# Designing an antibody Fv against a SPOR domain

The target is a SPOR domain-containing protein from a Bacteroidales bacterium.

Target sequence: MVDSIRRAQEALLAIEMARQDSLRRAEEELLANKYNIIVGSFITPEYARSLAEEYKNKGYNVRILPMPGGRFELVSAESFDQFRPAVAKLKDYQENIVVDAWLYIIK

Starting Fv, numbered sequentially along each chain: VH: QVQLKESGPDLVQPSQTLSLTCTVSGFSLTDYSIHWVRQPPGKGLEWVGTLWDDGSTSYNSALKSRLSISRDTSKNQVFLKLSSLETEDTAMYYCTRSRKSSFYGPELDYWGQGTSVTVSS VL: DIQMTQTTSSLSASLGDRVTFSCRASQDILYYLNWYQQKPDGTVKLLIFYAMLLYSGVPSRFSGSGSGTDYSLTIANLEQEDFATYFCQQGDSPHLTFGSGTKLEIK

Here is the predicted structure of the unmutated complex.
Amino acid sequence: MVDSIRRAQEALLAIEMARQDSLRRAEEELLANKYNIIVGSFITPEYARSLAEEYKNKGYNVRILPMPGGRFELVSAESFDQFRPAVAKLKDYQENIVVDAWLYIIK
Amino acid sequence: QVQLKESGPDLVQPSQTLSLTCTVSGFSLTDYSIHWVRQPPGKGLEWVGTLWDDGSTSYNSALKSRLSISRDTSKNQVFLKLSSLETEDTAMYYCTRSRKSSFYGPELDYWGQGTSVTVSS
Amino acid sequence: DIQMTQTTSSLSASLGDRVTFSCRASQDILYYLNWYQQKPDGTVKLLIFYAMLLYSGVPSRFSGSGSGTDYSLTIANLEQEDFATYFCQQGDSPHLTFGSGTKLEIK
């Protein structure tokens, strides 16, 4: 009885530690990949999630980013760690995917 | 076809209020931001203010106390009001637009022809 | 506000020359830098955005470069229509600012 309770508590702690580590890694990756091609910007969060799902189903590595100032949620279809690859792809997006695509650089 | 056209008086007196209108066509004011830019004779371009596509505004700090920018989306019009006019406000005034969705990287892709305003007694 | 400096007020050049315009920001503007051409009749056109992207319909003899605080516009193989005034503008702040402009004159 006591040993099974102790094992359950240790398992829950391990799950929480893994969750915290996963969140930290996701944040580090976001900051490392600061050049984002935005395909939509929405005040209504449900519209951002809907567009994100559409792009995810098409195979994009989609992210939803909060814009500083709090008015918009930004749908990023692709992120880059370097400026030149990002701007090269931005032109392709504007021509072939969504004309109003733009480059958001996380500060 | 995207077009912007400025209109208003060409001669005004000091202490009066300048009222300019930017009339747009080929796009919606809820999809694009409108910027006012002026150019004094023989000088460079000076940003006056912006009406962002969400209806918020940003103003040049030197003009902010005398400046108001507003819109009527149903008439495709943006308005500039500059009060307490000075001779230094003499300039060509342009309206121009930028793409929807950000305060970052606004590129001014279409410009009006400009309207000349002289502030003189 | 972010100050934009174009220290050269005028340049003289001949048809077929290569010229470079300089623009310096008072702080890092993260590639949010645009270039404009103003003709003598007052007509203003966008040339370059995001420091290096050609706007639609702009001839490939125009190019942009730079990073951080220092940016450049280059015109290769000057043509008659290129004799105009060139302005840089930063978009890293909701308070837009322009450089003072550089006039390109025929030698």

All structures and binding changes here are computed predictions, with no measurement to confirm them.

## Trial 1

Q: What happens to predicted affinity when heavy-chain S102P and F103G enter the starting design?

A: It rises. In CDR-H3, serine 102 touches target M67 and W102; proline keeps these and adds S41 and F72. Heavy-chain F103 only grazes target M67, and glycine makes no lasting contact. Nearby, heavy-chain Y104 gains target W102, and light-chain L30 gains target I105.

Proline's nonpolar ring plausibly suits this aromatic patch, while glycine may help the loop bend, though their contributions cannot be separated. Both carry forward as the baseline.

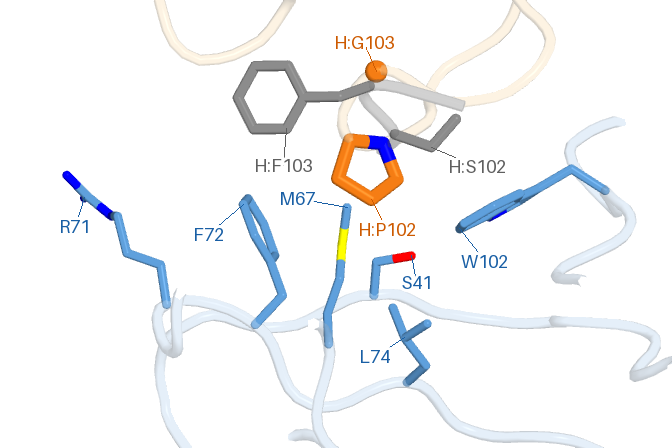
Heavy-chain S102P and F103G by target S41, M67, F72 and W102, with old side chains gray, new ones orange and target residues blue. These views use one predicted model apiece and draw its polar contacts as dashes; the discussion ignores those that don't recur across predictions.

## Trial 2

Q: After heavy-chain S33N and light-chain M52I, is the binder predicted to attach better?

A: Yes, it attaches better in the model. Heavy-chain position 33, in CDR-H1, has no lasting target contact before or after. In CDR-L2, isoleucine meets the same helical target residues as methionine: F83, R84 and V87. The contacts do not explain the gain, and neither substitution can claim it alone. Both join the baseline.

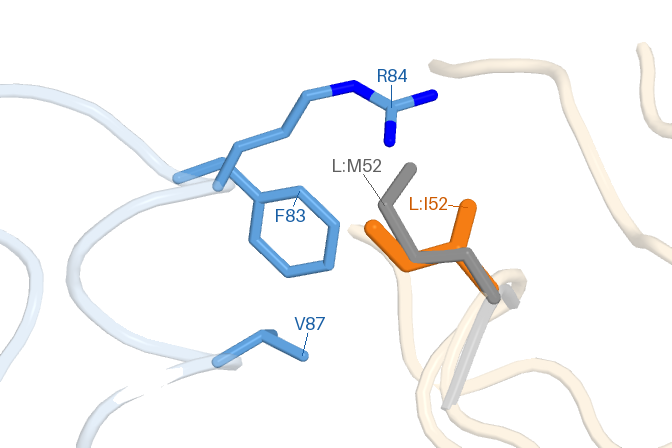
Light-chain M52I beside target F83, R84 and V87.

## Trial 3

Q: Does the heavy-chain R99Y and Y104S variant show enhanced predicted affinity over the baseline?

A: No, it is greatly diminished. In CDR-H3, arginine 99 only brushes target Q94 and D100, whereas tyrosine rests against D100. Heavy-chain Y104 covers target M67, W102 and Y104, but serine merely skims W102. Light-chain Y31 also loses target Y35. Removing a broad ring and a positive charge near an aspartate could both be costly. The baseline stays.

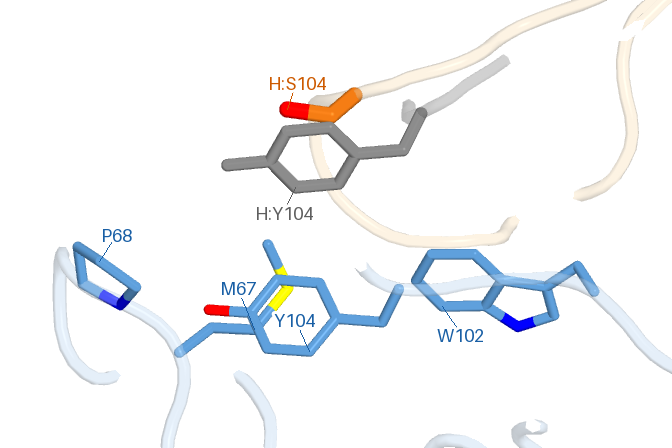
Heavy-chain Y104S near target M67, P68, W102 and Y104.

## Trial 4

Q: If the baseline acquires heavy-chain S58N and Y104S, which way does predicted binding move?

A: Downward. Position 58, in CDR-H2, makes no stable target contact with either side chain. Serine 104 again gives up the tyrosine's packing, only grazing target M67 and W102. The missing ring is the likelier cause, since serine is too small to cover this patch. Neither substitution is kept.

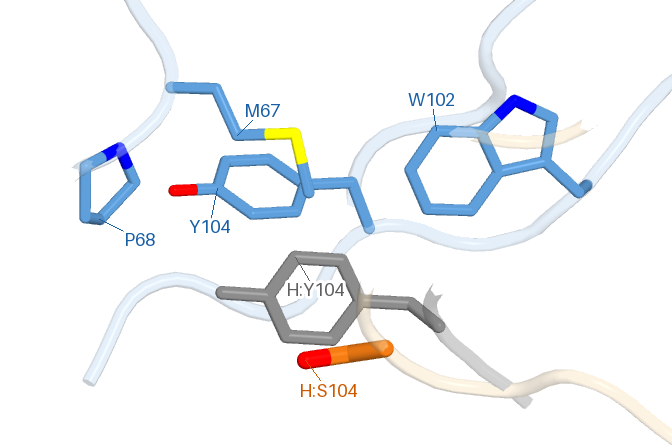
Heavy-chain Y104S with target M67, W102 and Y104.

## Trial 5

Q: Are light-chain Y31S and Y50P predicted to improve on the baseline?

A: No, they are a large step backward. Y31, in CDR-L1, lies against target Y35, F83 and I105. Y50, in CDR-L2, contacts target L90 and L103 and hydrogen-bonds to the L103 backbone. The variant cannot be placed reliably, so its contacts are unknown. Losing both rings probably strips away much of the hydrophobic grip. The baseline stands.

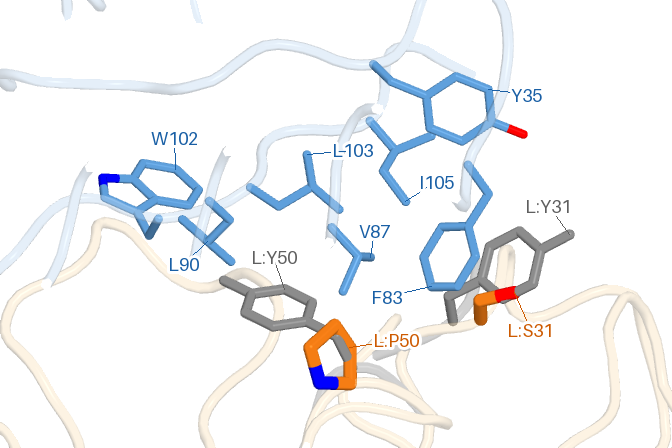
Light-chain Y31S and Y50P among target Y35, F83, L90, L103 and I105.

## Trial 6

Q: What do light-chain Y31V and I52V do to predicted affinity?

A: It falls. Valine 31 keeps target F83 but loses Y35 and I105, while valine 52 holds F83 and R84 but loses V87. Light-chain L30 also slips off target I105. Both replacements are hydrophobic but shorter, which suggests that reach matters here. Both are dropped.

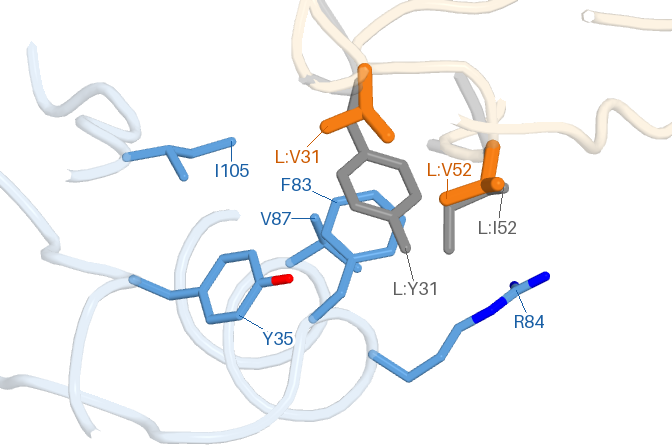
Light-chain Y31V and I52V near target Y35, F83, R84, V87 and I105.

## Trial 7

Q: With heavy-chain R99Q and light-chain I52V, is attachment expected to be better?

A: No, the model has it attaching less well. Glutamine rests against target D100, which arginine only brushes, and this time valine retains isoleucine's contacts with target F83, R84 and V87. The contacts offer no clear explanation; lost charge attraction or a thinner fit against the helix might contribute. The baseline is unchanged.

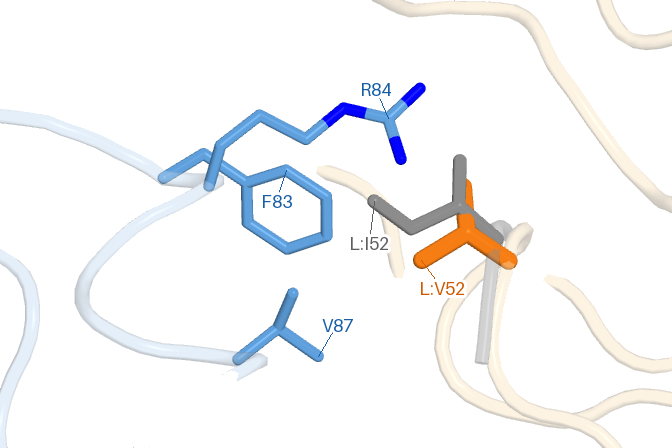
Light-chain I52V beside target F83, R84 and V87.

## Trial 8

Q: Do heavy-chain S56R and light-chain I52M enhance predicted affinity?

A: No, it is comparable. In CDR-H2, a serine with no lasting contact becomes an arginine close to target R71, pairing like charges. Methionine 52 keeps isoleucine's target partners. Light-chain Y50 gains target V87, while light-chain L53 loses target K91.

Restoring methionine brings no evident net cost, which cautions against crediting isoleucine alone for trial 2. The baseline stays.

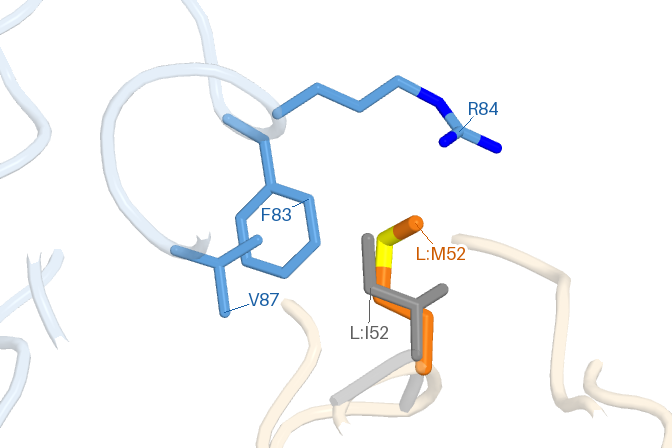
Light-chain I52M beside target F83, R84 and V87.

## Trial 9

Q: Suppose the baseline takes on light-chain L30Y and L53Y: where does predicted binding go?

A: It stays about flat. In CDR-L1, tyrosine 30 retains target K107 but gives up leucine's contact with I105. In CDR-L2, leucine 53 touches target V87 and K91; tyrosine extends along that helix to L90 and Q94, hydrogen-bonding to the latter. A gain at one site may offset a loss at the other. Neither is adopted.

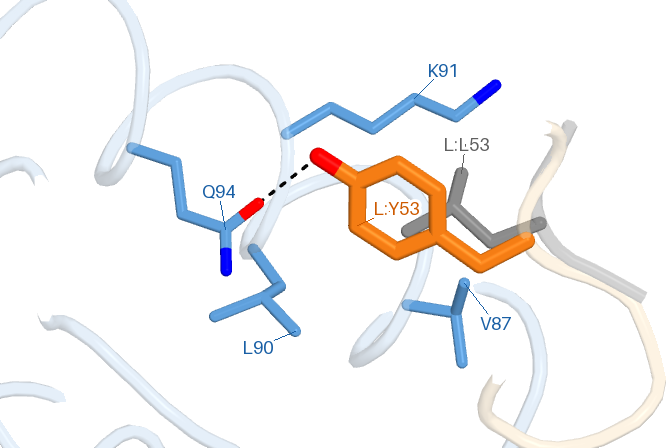
Light-chain L53Y along target V87, L90, K91 and Q94.

## Trial 10

Q: Is the light-chain Y50I and L53V variant a predicted improvement?

A: No, it is a step backward. Isoleucine 50 touches target F83 and L103, but loses L90 and, lacking a hydroxyl, the hydrogen bond to the L103 backbone. Valine 53 loses target K91 and only skims V87. Shortening these side chains likely loosens the hold on both helix and strand. The baseline remains.

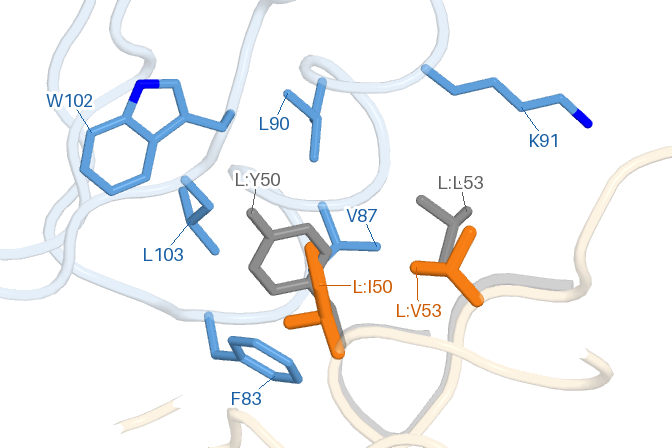
Light-chain Y50I and L53V near target F83, V87, L90, K91 and L103.

## Trial 11

Q: How does predicted affinity respond to heavy-chain R99Y and S101D?

A: It falls sharply. Tyrosine 99 again settles against target D100. Aspartate 101 keeps serine's contact with target W102 and adds hydrogen bonds to S41 and W102, but heavy-chain Y104 loses its own contact with W102.

Together, the substitutions make CDR-H3 more negative near target D100. That, or the cost of stripping water from a carboxylate, may outweigh the new bonds. Both are discarded.

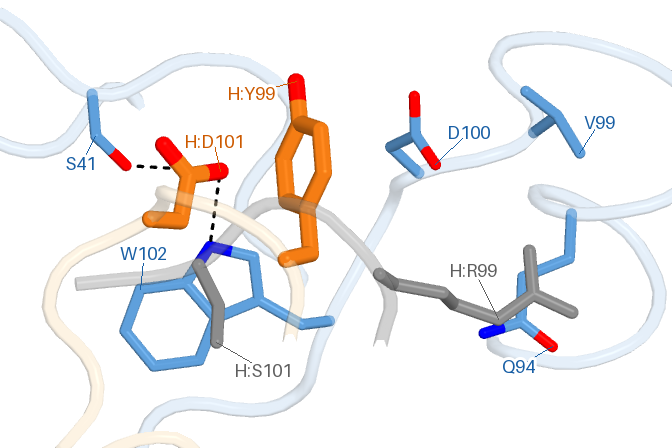
Heavy-chain R99Y and S101D near target S41, Q94, D100 and W102.

## Trial 12

Q: Should the binder attach better after light-chain Y31L and L53V?

A: No, it is predicted to attach far less well. Leucine 31 keeps target F83 and I105 but misses Y35, while valine 53 here retains V87 and K91.

Elsewhere, light-chain Y50 gains target F83, but light-chain L30 loses target I105, light-chain I52 loses target V87, and the salt bridge from light-chain D92 to target K107 breaks. These scattered losses suggest the light chain sits differently. The baseline holds.

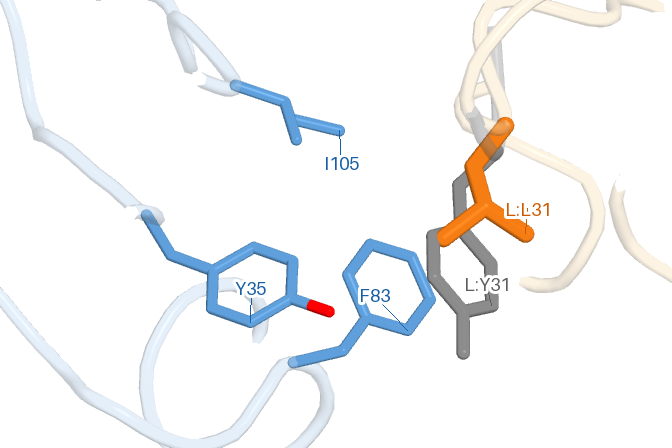
Light-chain Y31L by target Y35, F83 and I105.

## Trial 13

Q: Is predicted affinity enhanced by heavy-chain K100H and light-chain Y50S?

A: No, it is strongly diminished. In CDR-H3, lysine 100 contacts target D100, whereas histidine meets F72 instead. Serine 50 only grazes target F83, losing L90, L103 and the backbone hydrogen bond. Light-chain L30 also loses target I105. Serine has a hydroxyl but apparently lacks tyrosine's reach, and removing lysine's charge may add to the cost. Neither carries forward.

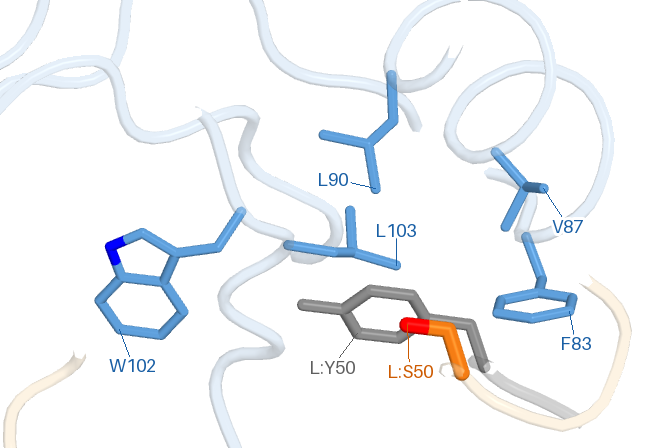
Light-chain Y50S near target F83, L90 and L103.

## Trial 14

Q: Given heavy-chain R99H and light-chain Y31R, which direction does modelled binding take?

A: Steeply downward. No trustworthy arrangement of the complex emerges, so new contacts cannot be described. Arginine replaces the ring lying against target Y35, F83 and I105, and a charge probably suits that hydrophobic patch poorly. Histidine also largely removes the positive charge near target D100. The baseline stays.

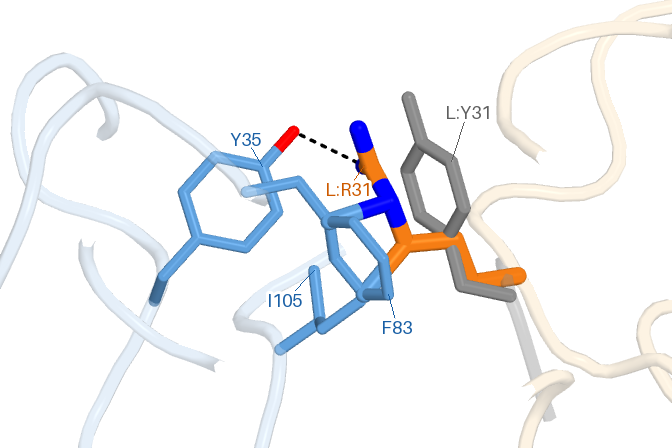
Light-chain Y31R by target Y35, F83 and I105.

## Trial 15

Q: Does the model rate heavy-chain R99V and light-chain D92Y an improvement?

A: No, it rates them a large step backward. Valine 99 contacts target D100 but cannot complement its charge as arginine might. In CDR-L3, aspartate 92 forms a salt bridge with target K107, which tyrosine only brushes. Light-chain L30 loses target I105 too. Weaker electrostatic pairing is a plausible cause. Both are set aside.

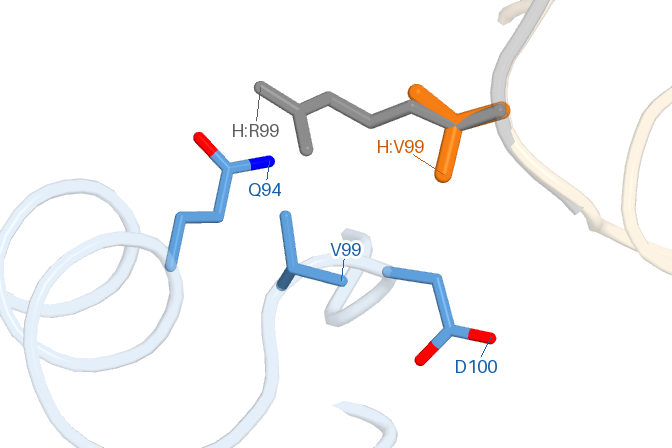
Heavy-chain R99V near target Q94, V99 and D100.

## What this target wants

The best design comes from trial 2, carrying heavy-chain S33N, S102P and F103G with light-chain M52I. It is predicted to bind far better than the start, with a confidently modelled interface.

Final Fv: VH: QVQLKESGPDLVQPSQTLSLTCTVSGFSLTDYNIHWVRQPPGKGLEWVGTLWDDGSTSYNSALKSRLSISRDTSKNQVFLKLSSLETEDTAMYYCTRSRKSPGYGPELDYWGQGTSVTVSS VL: DIQMTQTTSSLSASLGDRVTFSCRASQDILYYLNWYQQKPDGTVKLLIFYAILLYSGVPSRFSGSGSGTDYSLTIANLEQEDFATYFCQQGDSPHLTFGSGTKLEIK

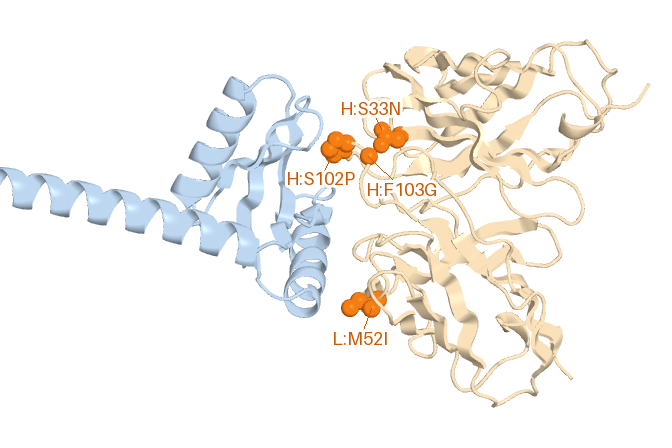
The final complex, with the target pale blue, the binder pale orange and side chains that differ from the start as orange spheres.

Because substitutions come in pairs, preferences at single positions are inferences. The predictions favor tyrosine at light-chain 31, spanning target Y35, F83 and I105, and at light-chain 50, combining hydrophobic contact with a bond to the target L103 backbone. Light-chain Y32, never varied, bonds to the same strand. Against the target helix, light-chain 52 accepts isoleucine or methionine, and 53 accepts leucine or possibly tyrosine.

In CDR-H3, the predictions favor proline 102 with glycine 103, plus tyrosine 104, over the patch around target M67 and W102. They also favor keeping heavy-chain R99 and K100 near target D100: every variant replacing either fares worse. The best design retains salt bridges from light-chain D92 to target K107 and from the untested heavy-chain D54 to target R71.

The predictions argue against replacing the interface tyrosines with smaller or charged residues, shortening light-chain 52 or 53 to valine, and making CDR-H3 more negative, even when that brings new hydrogen bonds.